A minibinder against a Streptomyces RidA family protein

The surface covered by the binder was a largely nonpolar helical face of a RidA family protein from an unclassified Streptomyces. Alanine, leucine and threonine side chains made up much of this face, and beside it ran a loop with a proline between two aspartates. The binder, an 81-residue minibinder, lay across both features with its β-strands. All structures and effects on binding described here were computed, and are presumably fair estimates from structure prediction rather than measurements.

Target sequence: MASNPDQLHETPGYHHITVVEAGRTAYLAGQCPLDPDGSLVGSGSLDAQIDQVAANALAALTAVGAQPQHVVRSVIYVCSDDTDVLGAAWRRLTGSVIGPAFTTASTLLGVTQLGFGGQLVEVDLTASLPE

Starting binder sequence: DEIEYAKKLYEEVKDYVPDDFKDKEVLNIQATEHFVIVKYSGGYLVIFWLKNGKVKYVDAFSFDENGYLIERLRLNPDKQQ

Predicted complex (target, then binder):
Amino acid sequence: MASNPDQLHETPGYHHITVVEAGRTAYLAGQCPLDPDGSLVGSGSLDAQIDQVAANALAALTAVGAQPQHVVRSVIYVCSDDTDVLGAAWRRLTGSVIGPAFTTASTLLGVTQLGFGGQLVEVDLTASLPE
Amino acid sequence: DEIEYAKKLYEEVKDYVPDDFKDKEVLNIQATEHFVIVKYSGGYLVIFWLKNGKVKYVDAFSFDENGYLIERLRLNPDKQQ
């Protein structure tokens, strides 16, 4: 159950608190903008990389029987020190094929570097699996 | 227009869809030059992975009426020829 207590600020789509009942939890590895063969997609393009990460995340969630609305925790890493770029990344992810994943507890970070050469974005998801 | 682009790409890849999906209504298409994602009626989802404008892999998923995953399948059209 996702909630925003009255004592905390308004949030743009995510929730401050997500409570999960006992059950099976899927921890996804951070999803990267690689195609199925492991090649970087969208070199130099944050938007193209976000779209690929969203598609990869959808495939991973679906493979374990989850949907984006089953995500209970997300962390978004963006290679940028510009909050306008981070905000644009947030809006593109919330409008993507996995948009519902970002309605629960979420963290958005700017970072200096990610693990693959040319990688500009990574999304780490945790899902509570339906019974 | 992104909607017309997605429909155009779907027309190019739809023959790769498994036969069981051919009578299903297309509910949603989202596409880039690297993938086409199609939701079908009846709890079906297909991802067409594109490389160099060609379908490299097809991932197909089906769900029961309660939303539980029944089947997942990967096809590689190039390796089946």

In the starting model, binder residues F35, I37, L45, I47, F61 and F63 covered the target helix from D51 to A63, while binder W49, K51 and Y57 reached the target loop of D35, P36 and D37. Each mutant was made from the best design so far and compared with it. Below, residues belong to the binder unless identified as the target's.

The first mutant, L45M, was predicted to bind more weakly than the starting design and was dropped. L45, in the third strand, had rested against target L58 and T62, and with methionine there the binder could not be placed reliably. The longer, more flexible side chain may have fitted this spot less well than branched leucine.

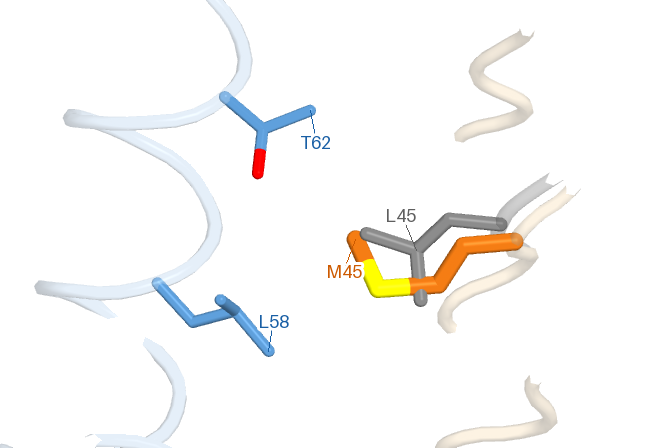
L45M beside target L58 and T62, with the old side chain in gray, the new one in orange and target residues in blue. Dashes in these pictures mark polar contacts in a single prediction; the discussion ignores those that don't recur across predictions.

N52D/R72A was expected to make little difference. Loop position 52 had no lasting contact with the target as either residue. In the fifth strand, R72 had leaned on target A63 and hydrogen-bonded to its backbone. Alanine did neither, which suggested that these interactions were dispensable in this setting. The starting design was retained.

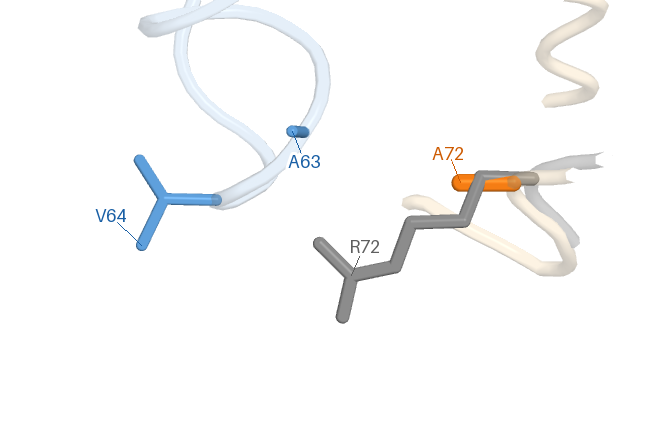
R72A near target A63 and V64.

V46S was predicted to bind more tightly and became the best design so far. Neither valine nor serine made steady contact with the target from this third-strand position, between L45 and I47. Elsewhere, K56 gained a salt bridge to target D37, so the benefit may have been indirect, perhaps through a small shift in how the strands sat.

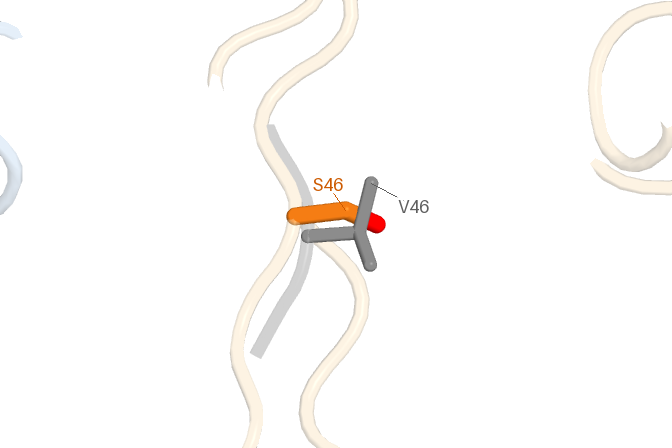
V46S, with no target residue near enough to be drawn.

The paired mutations H34Y/F35W were expected to help, and both were carried forward. In its loop, Y34 lay against target V41 as histidine had. W35, in the second strand, kept the contacts of phenylalanine with target D51 and A55 and added a hydrogen bond to the backbone of that aspartate. The indole NH, a donor that phenylalanine lacks, offered a plausible explanation, although neither mutation was tested alone.

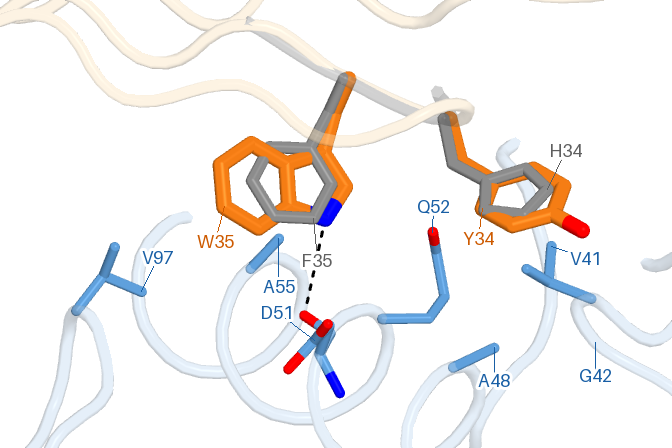
H34Y and F35W among target residues including V41, D51, A55 and V97.

L69A/R72M was predicted to bind much more weakly and was discarded. Loop residue L69 had sat against target A63, whereas alanine only grazed target T62. M72 still met target A63, as arginine had. Losing the nonpolar bulk of leucine at the end of the helix therefore seemed the likelier cause, though methionine could have contributed.

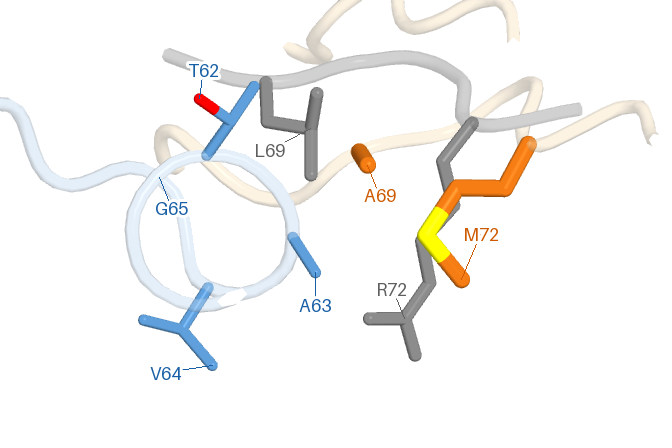
L69A and R72M beside target T62, A63, V64 and G65.

With L45I/F63M, predicted binding was essentially unchanged, and the pair was not kept. I45 lost the contact with target L58, and both it and M63, in the fourth strand, only brushed target T62, which the original residues had covered. The thinner contacts did not explain why the pair was tolerated.

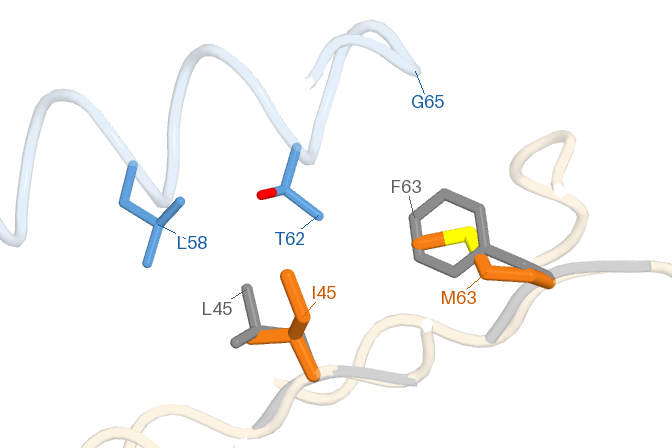
L45I and F63M with target L58, T62 and G65.

K56G/L69I was expected to hurt considerably and was set aside. Glycine removed the marginal contact between K56, in the fourth strand, and target D37. I69 reached target T62 and G65 as well as A63, so wider contact did not ensure a better prediction. Glycine might have loosened the strand, or β-branched isoleucine might have strained the loop, but this mutant alone could not separate the two.

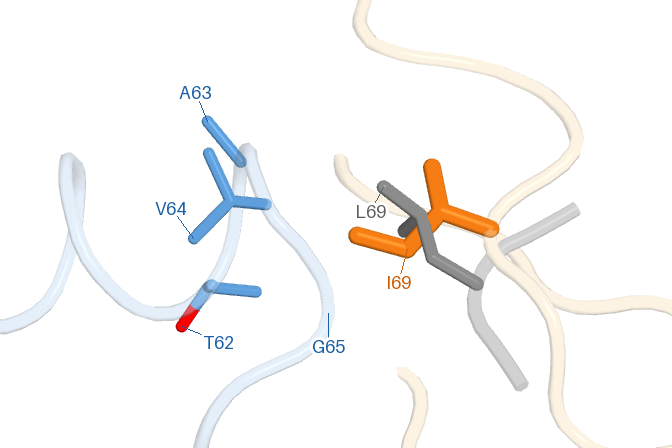
L69I beside the target segment from T62 to G65.

The mutant W35F/R72L was predicted to bind more weakly, leaving the best design so far in place. Phenylalanine still covered target D51 and A55 but gave up the backbone hydrogen bond, while L72 preserved the contact with target A63. This agreed with a useful role for the tryptophan donor, although the second mutation prevented a firm assignment.

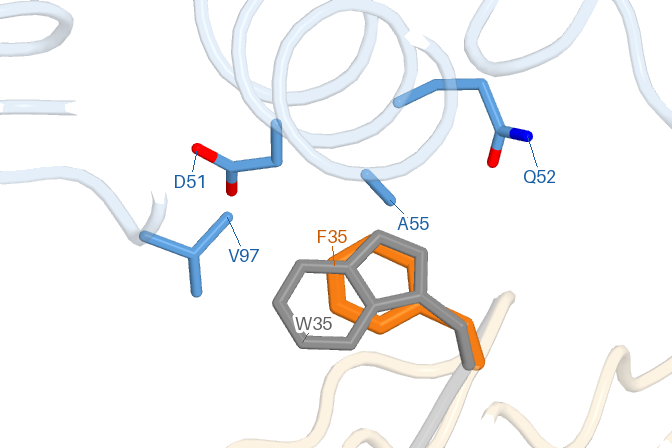
W35F with target D51, Q52, A55 and V97.

For F61I/R72K, the prediction was much weaker binding, and neither mutation was kept. From the fourth strand, F61 had spanned target A59, T62 and A63, of which isoleucine reached only T62. K72 scarcely met target A63, and L69 lost its contact with that residue, although F63 gained one with target G65. A broad aromatic ring probably suited this stretch of small side chains better than isoleucine, but the lysine may have shared in the loss.

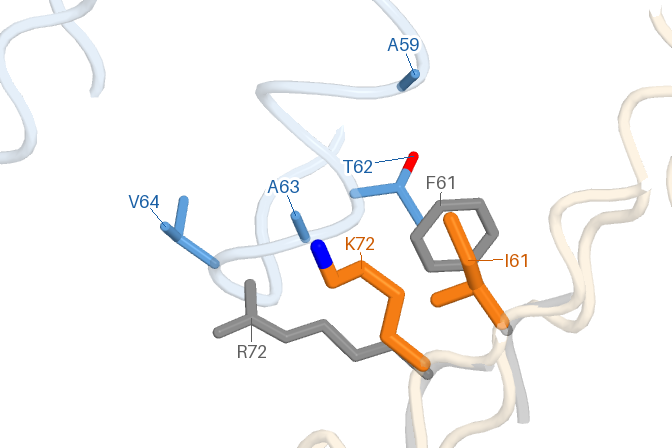
F61I and R72K facing target A59, T62, A63 and V64.

K56G alone was expected neither to help nor to hurt, and was not adopted. The light contact of K56 with target D37 disappeared, and Y57 no longer rested against that aspartate. Since glycine was tolerated here, the earlier loss with K56G/L69I probably arose from isoleucine at position 69, alone or in combination.

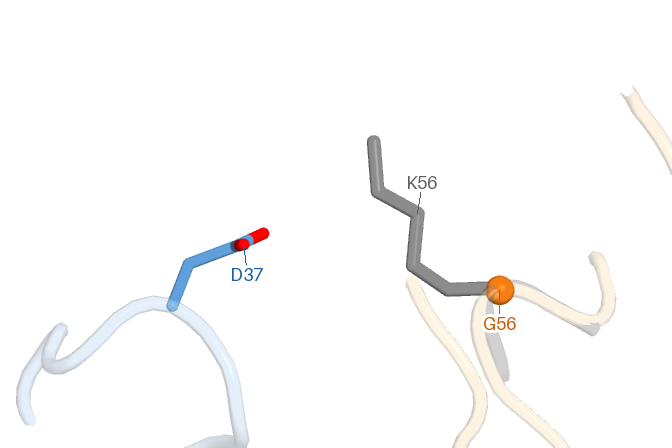
K56G near target D37.

K56R/Y68K was predicted to bind more tightly, and both mutations entered the best design so far. R56 formed a salt bridge with target D37, which lysine had only just reached, while Y57 ceased to lean on that residue. In the loop, Y68 had touched target E131, but K68 found no steady partner despite its complementary charge. The reach and broad guanidinium group of arginine may have suited the acidic target loop, although its effect was not isolated.

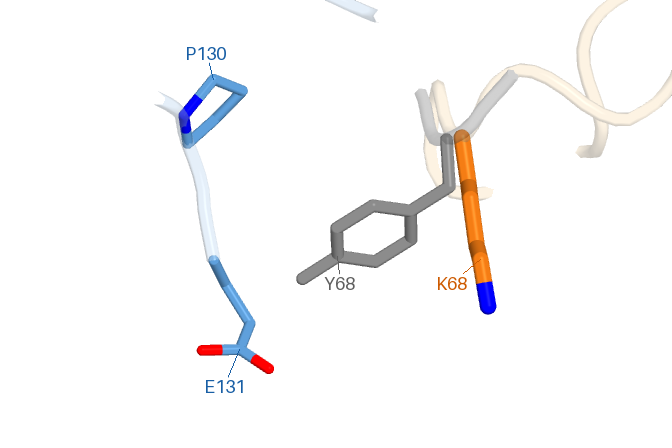
Y68K near target P130 and E131.

Y16H/D78E left predicted binding about where it was and was not retained. Position 16 in the first helix and position 78 in a loop made no lasting contact with the target before or after, consistent with the lack of effect.

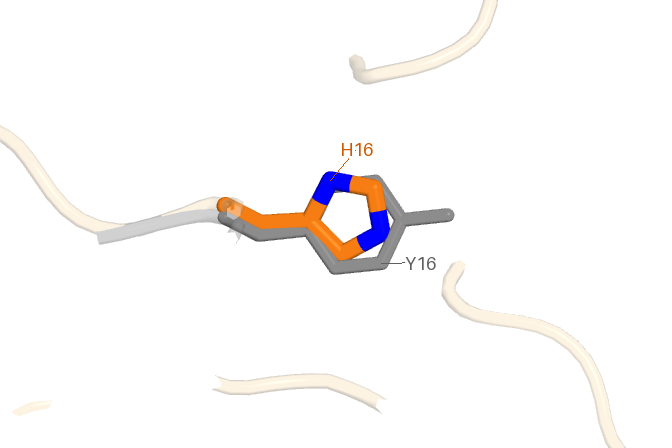
Y16H, with no target residue within drawing distance.

The combination L45T/R74G was expected to hurt greatly and was rejected. L45 had covered target L58 and T62, and R74, in the fifth strand, had grazed target P36. The mutant had no reliably modelled binding arrangement, so its contacts could not be read. Small, polar threonine may have covered the helix poorly, and glycine may have destabilized its strand.

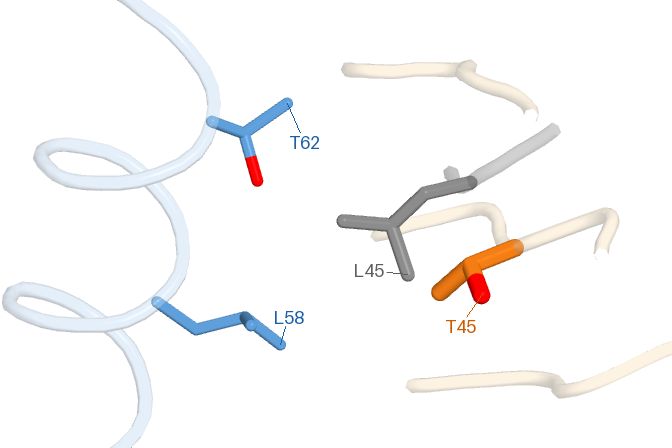
L45T beside target L58 and T62.

Q30Y was predicted to bind about as tightly as the best design so far, which was retained. From the first strand, tyrosine settled against target V97, where glutamine had made only glancing contact. Fuller coverage of this valine apparently added little.

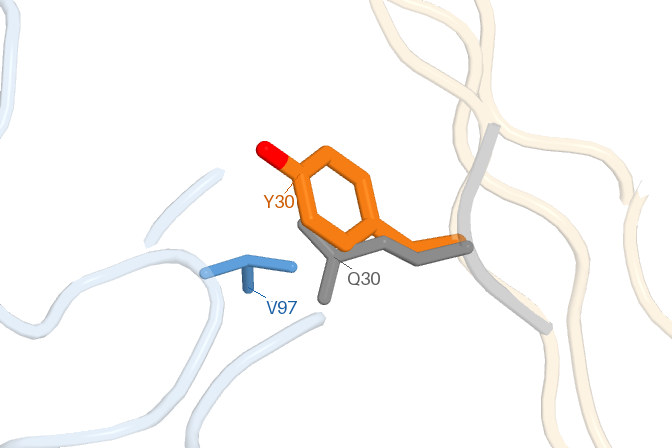
Q30Y beside target V97.

K79L was expected to have no appreciable effect and was not carried forward. Neither lysine nor leucine engaged the target steadily from this loop near the C terminus. Q30 made closer contact with target V97, again without evident benefit.

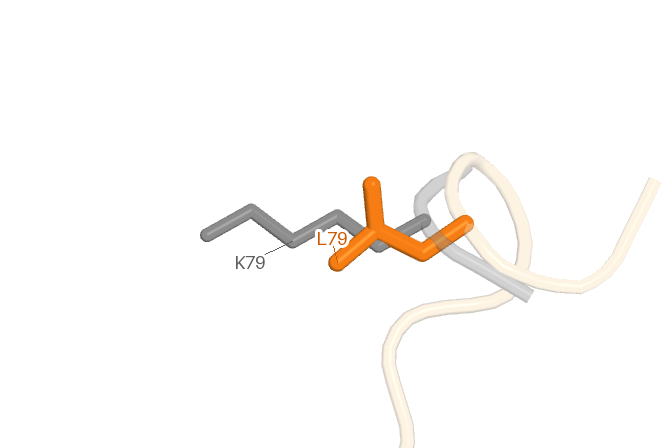
K79L, with no target residue close enough to appear.

Q30L/L45Y was predicted to bind far more weakly and was discarded. L30 only skimmed target V97, as glutamine had. Y45 kept the contacts with target L58 and T62 and hydrogen-bonded to the latter, but the surrounding interface shifted. Y34 gained contacts with target G42 and A48, and F61 gained target A59 while losing A63. I37 parted from target L58, and I47 from target A59. The bulky tyrosine may have pushed its neighbours off the helix, although a contribution from Q30L could not be excluded.

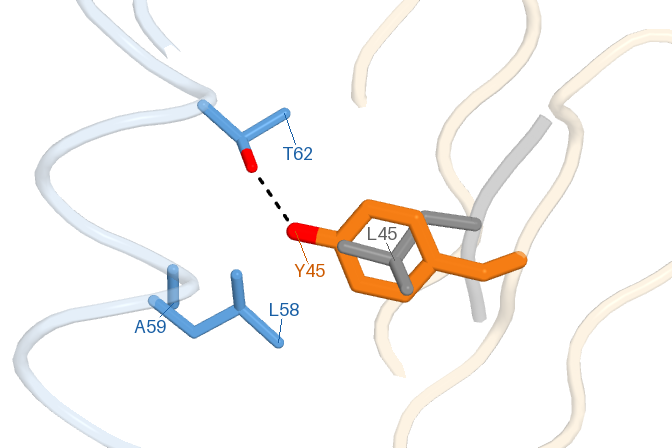
L45Y with target L58, A59 and T62.

The best design overall was H34Y/F35W/V46S/K56R/Y68K. It was predicted to bind far more tightly than the starting design, and its interface was modelled with confidence.

Final binder sequence: DEIEYAKKLYEEVKDYVPDDFKDKEVLNIQATEYWVIVKYSGGYLSIFWLKNGKVRYVDAFSFDENGKLIERLRLNPDKQQ

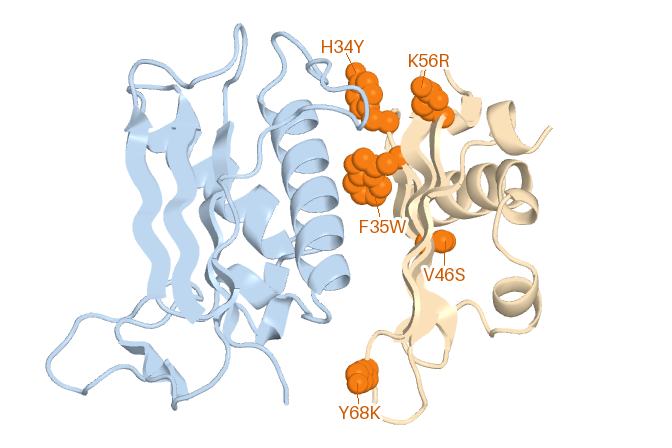
The whole final complex, with the target in pale blue, the binder in pale orange and the side chains that differ from the start as orange spheres.

Taken together, the predictions favored a closely fitted nonpolar surface over target A55, L58, A59, T62 and A63, supplied by binder I37, L45, I47, F61, F63 and L69. Position 45 appeared to need a medium-sized branched aliphatic residue: a mutant with isoleucine was tolerated, whereas those with methionine, threonine or tyrosine were expected to hurt. Double mutants also argued for keeping the aromatic ring at 61, and for leucine over alanine or isoleucine at 69.

Around this core, the favored design had tyrosine at 34 against target V41 and tryptophan at 35 hydrogen-bonded to the backbone of target D51. It met the acidic target loop with positive charge, K51 pairing with target D35 and D37 and R56 with target D37, while W49 and Y57, which were never varied, covered target P36. Serine was preferred to valine at 46 despite making no steady contact. The predictions gave little reason to add bulk at 30 or to alter 16, 78 or 79, and they cautioned against gaining a new contact at the expense of the existing fit along the helix.